Substitutions in a minibinder against an SCP2 domain-containing protein

The target is an SCP2 domain-containing protein from Actinomycetota: MASTQELIATAVERFQADVPALANLKLVFQLDLRGRGDVQMFRVAVPGPEISKGLADDARVTVEMPRSHFNELAADGKAKHYREAYEAGQIKVSGDPGIQKLIAQVLAKHEQREHTRKVH

The starting minibinder is: SPVEELVAKANKMDEEEVEQLMIDLVNESLAAYAALKKSSSRGERARLQARIKMLSDQIEAMVPVYESFN

A model of the two together, with the target as the first chain:
Amino acid sequence: MASTQELIATAVERFQADVPALANLKLVFQLDLRGRGDVQMFRVAVPGPEISKGLADDARVTVEMPRSHFNELAADGKAKHYREAYEAGQIKVSGDPGIQKLIAQVLAKHEQREHTRKVH
Amino acid sequence: SPVEELVAKANKMDEEEVEQLMIDLVNESLAAYAALKKSSSRGERARLQARIKMLSDQIEAMVPVYESFN
């Protein structure tokens, strides 16, 4: 049985393998997993990853989503699935807008490169 | 200005160079923020705050340059 911290670590490692350009980014973010009547808060430092429970007062970005949706994405999700969830309004990102825009562009370019390789 | 100079330099770069430049600027901003949280010197804190502001402006100005490769 994997703990939430173990699941987060696995998801981050998969994300970093999927999008190698982001592995160069040295980011601390807060991950808020919203459940039934509670919110689990985690500090996530990348590339590590290093994960600890609680409020991340050194985070420049906060990522919030339903815990159940996170569990689904973390099981086998790729970067495109996280982007789709974000665009559908299930993942909310706040904080430094420059960091958010960089990540969005890296992801968009990654998906573009993936599409090109799969044609034929 | 430093922002305009950075953009002019970036407009001569290829996509991978611009991507790495943006990552480097963000990493410098994160390091400056971490230093600010540790600092108790009023002069040092002012310099770090100015540096974070300048890096933020540079990052924001770089977004259209990076988007131009789409």

All structures and binding effects here are computed, not measured, and may be mistaken.

Binder Y66, on helix 3, rests against target Q105, V106 and K109 and has a backbone hydrogen bond with K109. How does Y66->L look for binding?

Prediction: Unremarkable, with binding about unchanged. Leucine touches target L102 and Q105 but loses V106 and K109. A new salt bridge from binder E19 to target K109 may compensate. The starting design remains the parent sequence, the best so far, from which the next mutant is made.

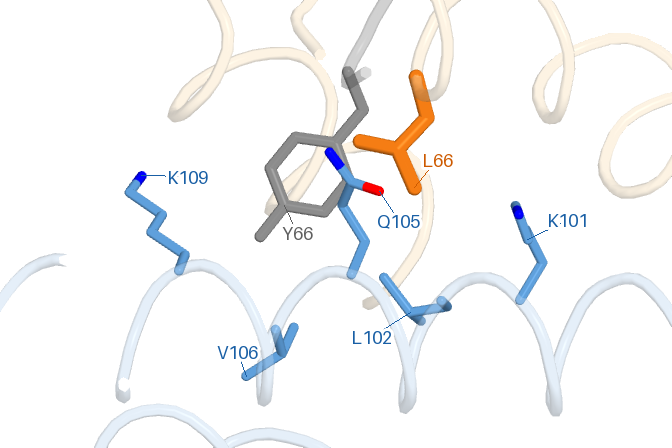
Y66->L near target L102, Q105, V106 and K109, with the old side chain gray, the new one orange and target residues blue. Dashes in these pictures mark polar contacts in a single prediction; only those that persist from model to model count as bonds in the text.

Binder V63, also on helix 3, lies against target K101. Is the binder worse than the parent sequence after V63->Q?

Prediction: No, it is expected to bind better. Glutamine still meets target K101, while binder I23 loses touch with target L102, so the contacts do not explain the gain. This mutant becomes the parent sequence.

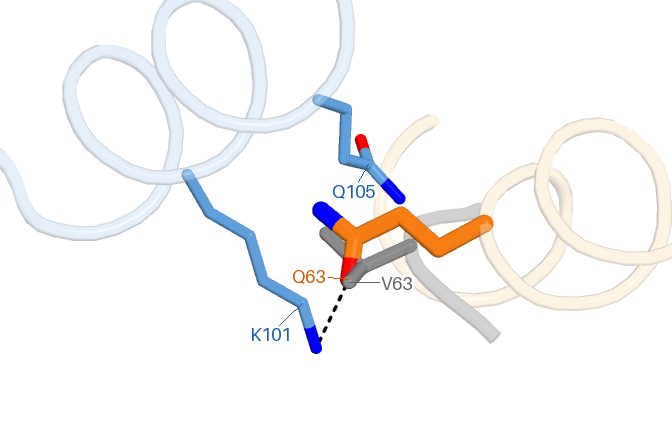
V63->Q beside target K101 and Q105.

On binder helix 2, I23 contacts target A21, N24 and L25, and L30 nestles against target L27, R60 and I99. Do I23->N and L30->W make this a weaker binder?

Prediction: Yes, far weaker, with no reliable bound arrangement. Asparagine may be too polar for its site, or tryptophan too bulky, but the pair cannot tell us which.

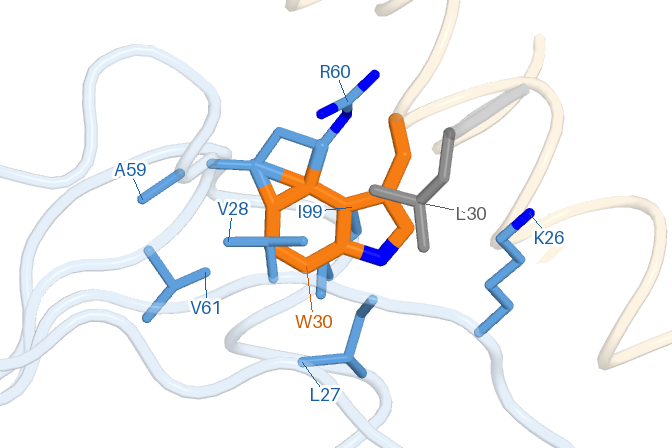
L30->W among target K26, L27, R60 and I99.

Binder S29, on helix 2, only grazes target R60, while binder Q63 contacts target K101. Would the mutant with S29->R and Q63->L bind better or worse than the parent sequence?

Prediction: Far better. R29 forms a salt bridge with target D96, and L63 keeps the K101 contact. The new charge pair is a plausible cause, and leucine may suit the hydrocarbon stem of lysine, but neither substitution is tested alone. Both enter the parent sequence.

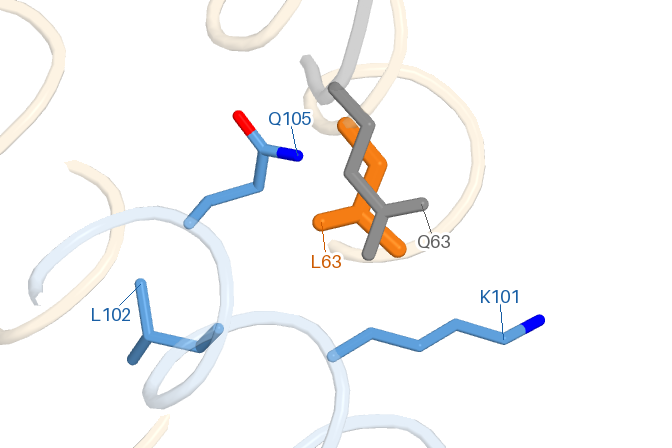
Q63->L beside target K101, L102 and Q105.

Binder N27, on helix 2, hydrogen bonds to the backbone of target N24 and K26 and leans on K26. Is binding preserved, improved or reduced following N27->G?

Prediction: Greatly reduced, and the binder cannot be placed with confidence. Glycine has no side chain to bond with this target loop, and its flexibility may also destabilize the helix.

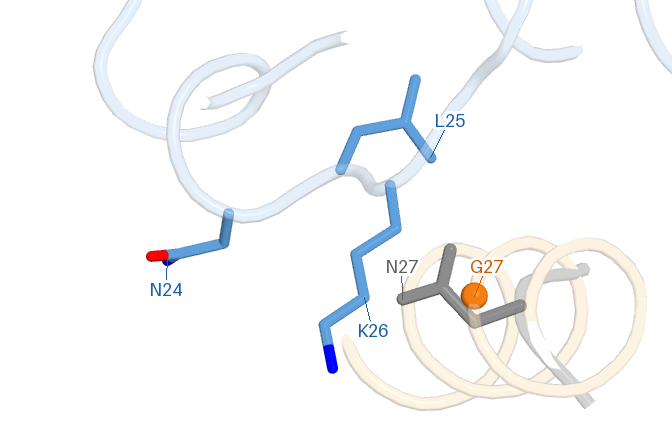
N27->G beside target N24, L25 and K26.

Binder F69, at the end of helix 3, just brushes target K109. What is the consequence of F69->E for target engagement?

Prediction: Probably no change. Glutamate is likewise at the limit of contact with K109, apparently too peripheral for its opposite charge to help. The parent sequence keeps F69.

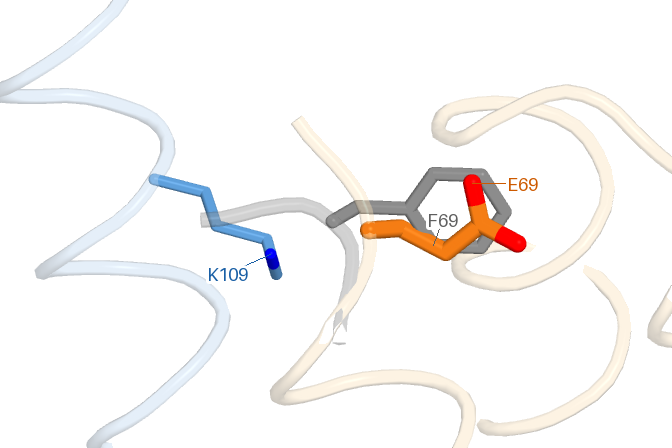
F69->E near target K109.

Binder N27 bonds to the backbone of target N24 and K26, and binder L63 rests on target K101. How do N27->Q and L63->W look for binding?

Prediction: Poor; modelled binding deteriorates. Q27 touches target L25 and K26 and keeps the K26 backbone bond but loses the one to N24. W63 reaches target K101 and L102. Binder Q20 also loses its hydrogen bond to target N24. The longer amide may fit the loop less well, though tryptophan could share the blame.

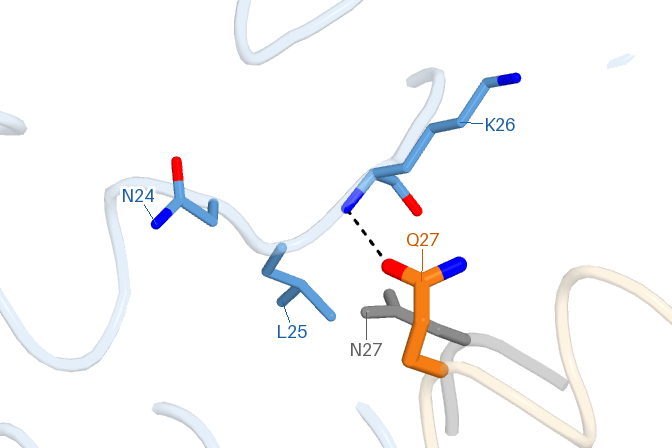
N27->Q beside target N24, L25 and K26.

Binder M22, on helix 2, contacts target L102, and binder F69 skims target K109. Is the binder worse than the parent sequence after M22->F and F69->M?

Prediction: No, it is computed to bind about the same. F22 keeps the L102 contact, and M69 gains a backbone hydrogen bond with K109. Exchanging one hydrophobic side chain for another seems tolerated at these sites, but neither substitution is kept.

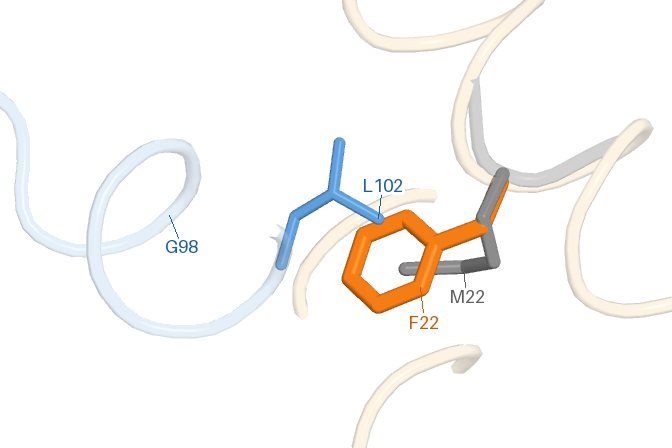
M22->F near target G98 and L102.

Binder I23 sits against target A21 and N24, and binder N27 holds the backbone of target N24 and K26. Might I23->Y and N27->E make the binder weaker?

Prediction: Yes, much weaker, and no dependable complex emerges. Tyrosine may crowd the site, while charged glutamate cannot donate hydrogen bonds as asparagine does. Either could be responsible.

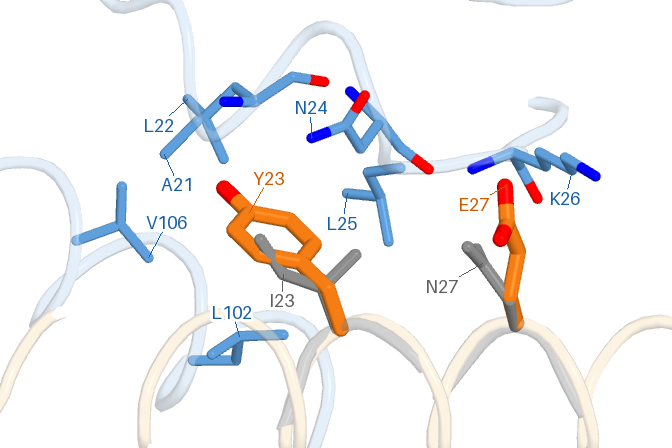
I23->Y and N27->E overlaid on the parent pose, near target A21, N24, K26 and L102.

In the current parent sequence, binder Y66 spans target L102, Q105, V106 and K109, with a backbone hydrogen bond to K109. Would the Y66->L mutant bind better or worse in this background?

Prediction: Worse. Leucine retains only L102 and Q105, and binder E15 and E19 lose their salt bridges to target R113. The same substitution is neutral in the starting design, where binder E19 gains a bridge to target K109, so its cost seems to depend on the surrounding contacts.

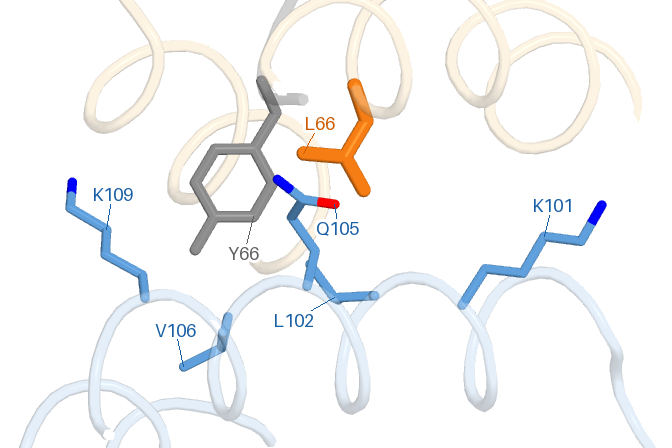
Y66->L beside target L102, Q105, V106 and K109.

Binder M22 touches target L102. Farther along helix 2, binder K37 makes a salt bridge with target D57 and a hydrogen bond to its backbone. Is binding preserved, improved or reduced following M22->A and K37->R?

Prediction: Improved. R37 keeps both D57 interactions and adds contact with target D58. A22 hardly reaches target L102, but binder L63 now does. Arginine's broad charged group may suit this acidic loop, and alanine may let helix 3 settle closer; their contributions are not separated. Both join the parent sequence.

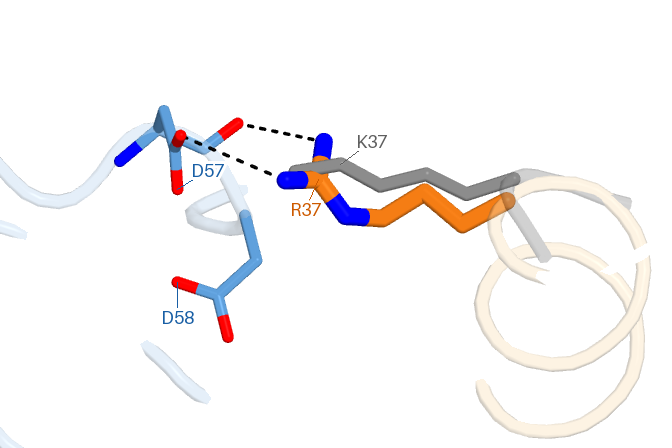
K37->R beside target D57 and D58.

Binder L63 contacts target K101 and L102, while binder Y66 covers target L102, Q105, V106 and K109. What do L63->F and Y66->F do to target engagement?

Prediction: Probably nothing overall. F63 adds contact with Q105. F66 stays on Q105, V106 and K109 but gives up L102 and the backbone hydrogen bond. This suggests that the ring does much of tyrosine's work, although F63 could be offsetting a loss. The parent sequence stands.

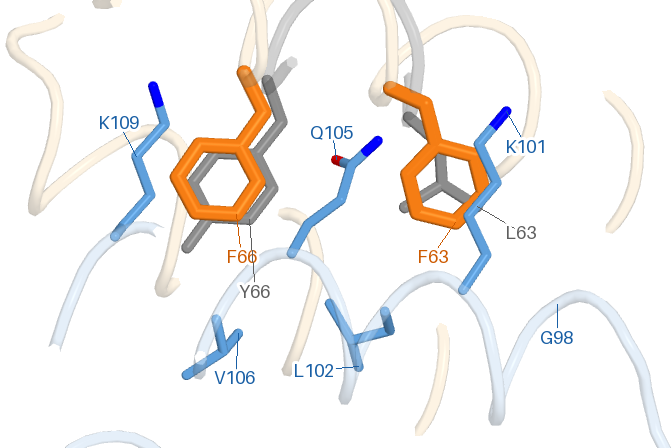
L63->F and Y66->F along target K101, L102, Q105, V106 and K109.

Binder Y66 lies along the target helix from L102 to K109, and binder E67 touches target Q105. How do Y66->T and E67->D look for binding?

Prediction: Poor; computed binding declines. Neither new residue keeps a steady contact with the target, and binder E15 loses its salt bridge to target R113. The shorter side chains probably fail to reach across, and both are less favorable in a helix.

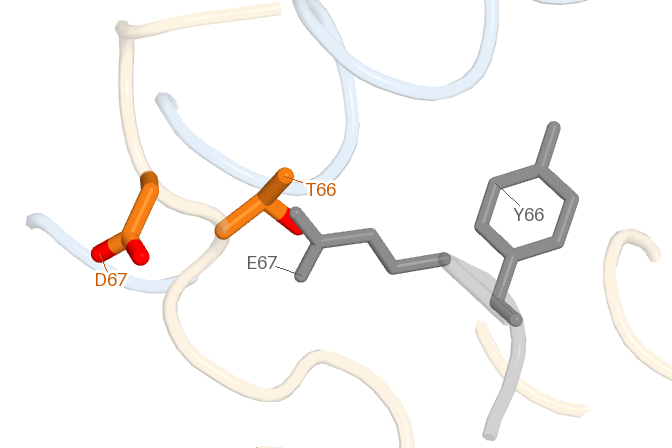
Y66->T and E67->D, with the parent overlaid on the mutant pose and no target residue near enough to draw.

Binder E4, on helix 1, and binder S41, in a loop, have no lasting target contacts. Is the binder worse than the parent sequence after E4->D and S41->D?

Prediction: No, it is expected to bind about the same. Neither aspartate engages the target, presumably because both lie outside the interface. They are not carried forward.

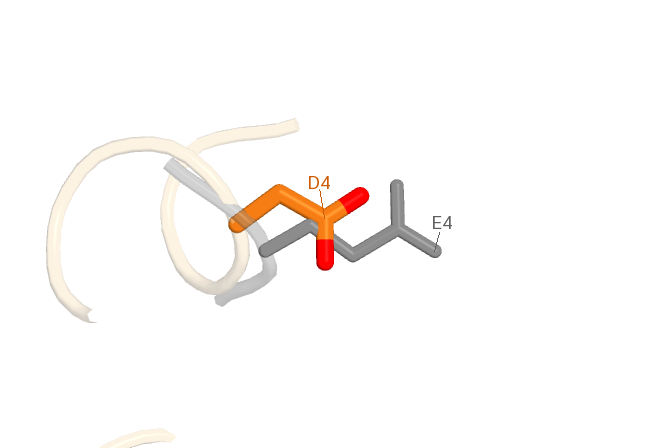
E4->D, with no target residue close enough to show.

Binder V26, on helix 2, fits against target L25, I99 and L102, next to the bonds from binder N27 to the target backbone. Would V26->F and N27->W make this a weaker binder?

Prediction: Yes, far weaker, with no trustworthy docking position. Two large rings probably overfill a closely fitted region, and the asparagine amide is gone. Since losing N27 alone is so costly, this mutant says little about F26 itself.

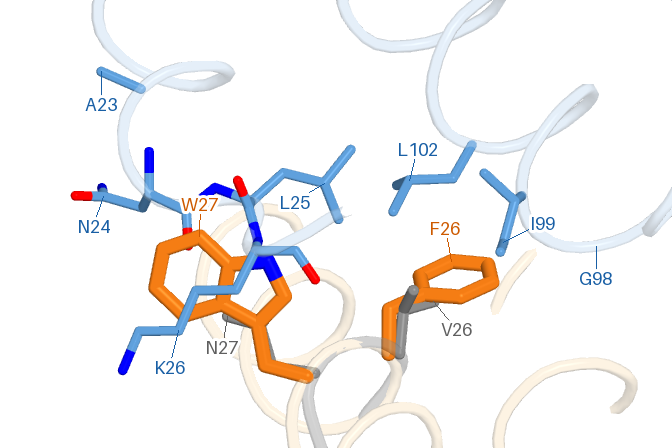
V26->F and N27->W overlaid on the parent pose, near target N24, L25, K26, I99 and L102.

Binder E16, on helix 2, scarcely reaches target R113, whereas binder I23 contacts target A21, N24 and L102. Would the mutant with E16->D and I23->Q bind better or worse than the parent sequence?

Prediction: Far worse. The binder adopts a different pose, with Q23 against target P20 and D16 making no stable contact. Loss of the hydrophobic isoleucine is the likelier cause, given how little E16 touches, but it is not isolated.

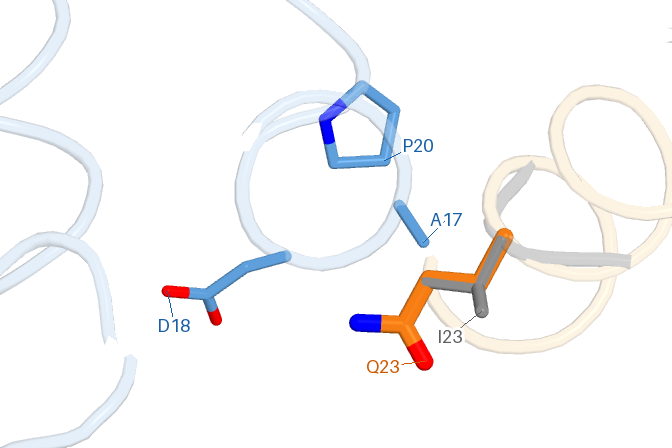
I23->Q near target A17, D18 and P20, with the parent overlaid on the mutant pose.

Binder Y33, on helix 2, lies against target R60 and hydrogen bonds to it, and binder E67 touches target Q105. Is binding preserved, improved or reduced following Y33->K and E67->D?

Prediction: Sharply reduced. K33 gains a salt bridge with target D96 but loses the hydrogen bond and puts a positive charge against R60. D67 only brushes target Q105 and K109. Repulsion and loss of the ring may outweigh the new bridge, with D67 possibly adding to the cost.

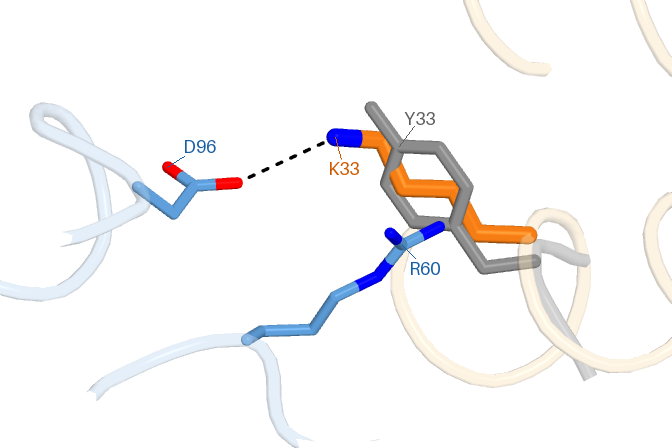
Y33->K beside target R60 and D96.

Binder L30 rests among target L27, R60 and I99. What is the consequence of L30->Y for target engagement?

Prediction: Probably no change. Tyrosine keeps target L27 and trades R60 and I99 for K26, while binder Q20 and I23 lose their contacts with target N24. The site seems able to accommodate this ring without benefiting from it, and L30 stays.

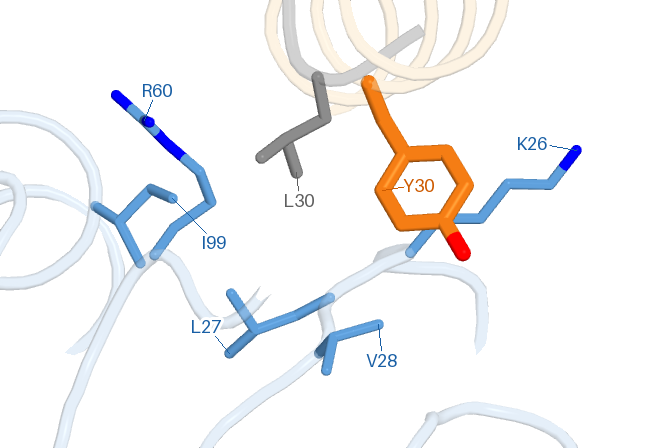
L30->Y among target K26, L27, R60 and I99.

The best design overall carries M22->A, S29->R, K37->R and V63->L, and is predicted to bind far better than the start, with a confidently modelled interface. Its sequence is: SPVEELVAKANKMDEEEVEQLAIDLVNERLAAYAALRKSSSRGERARLQARIKMLSDQIEAMLPVYESFN

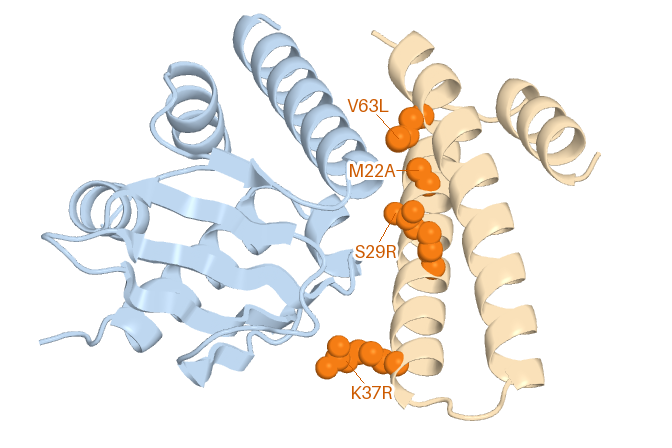
The final complex, with the target pale blue, the binder pale orange and side chains that differ from the start as orange spheres.

The predictions favor a binder whose helix 2 fits closely against the target from A21 to L27. The clearest preference is for asparagine at binder position 27, bonding to the backbone of target N24 and K26. Around it, aliphatic I23, V26 and L30 on the binder cover target A21, L25, L27, I99 and L102. Every mutant that replaces I23, V26 or N27 is predicted to bind worse, although only N27 is changed alone. Position 30 tolerates tyrosine, and position 22 can be small or large.

Around this center, the predictions favor complementary charges: binder R29 and R37 toward target D96 and D57, each introduced alongside another substitution, and binder E15 and E19 toward the basic patch of target K109 and R113. Binder Y33 offers target R60 a neutral ring and a hydrogen bond. On helix 3, they favor an aromatic residue at 66, while position 63 accepts several side chains against target K101, including leucine.

The predictions argue against removing or lengthening the amide at binder position 27, placing polar or bulky residues at 23, putting a positive charge at 33 beside target R60, and shortening 66 and 67 together. The substitutions tried at outlying positions 4, 41 and 69 bring no predicted gain.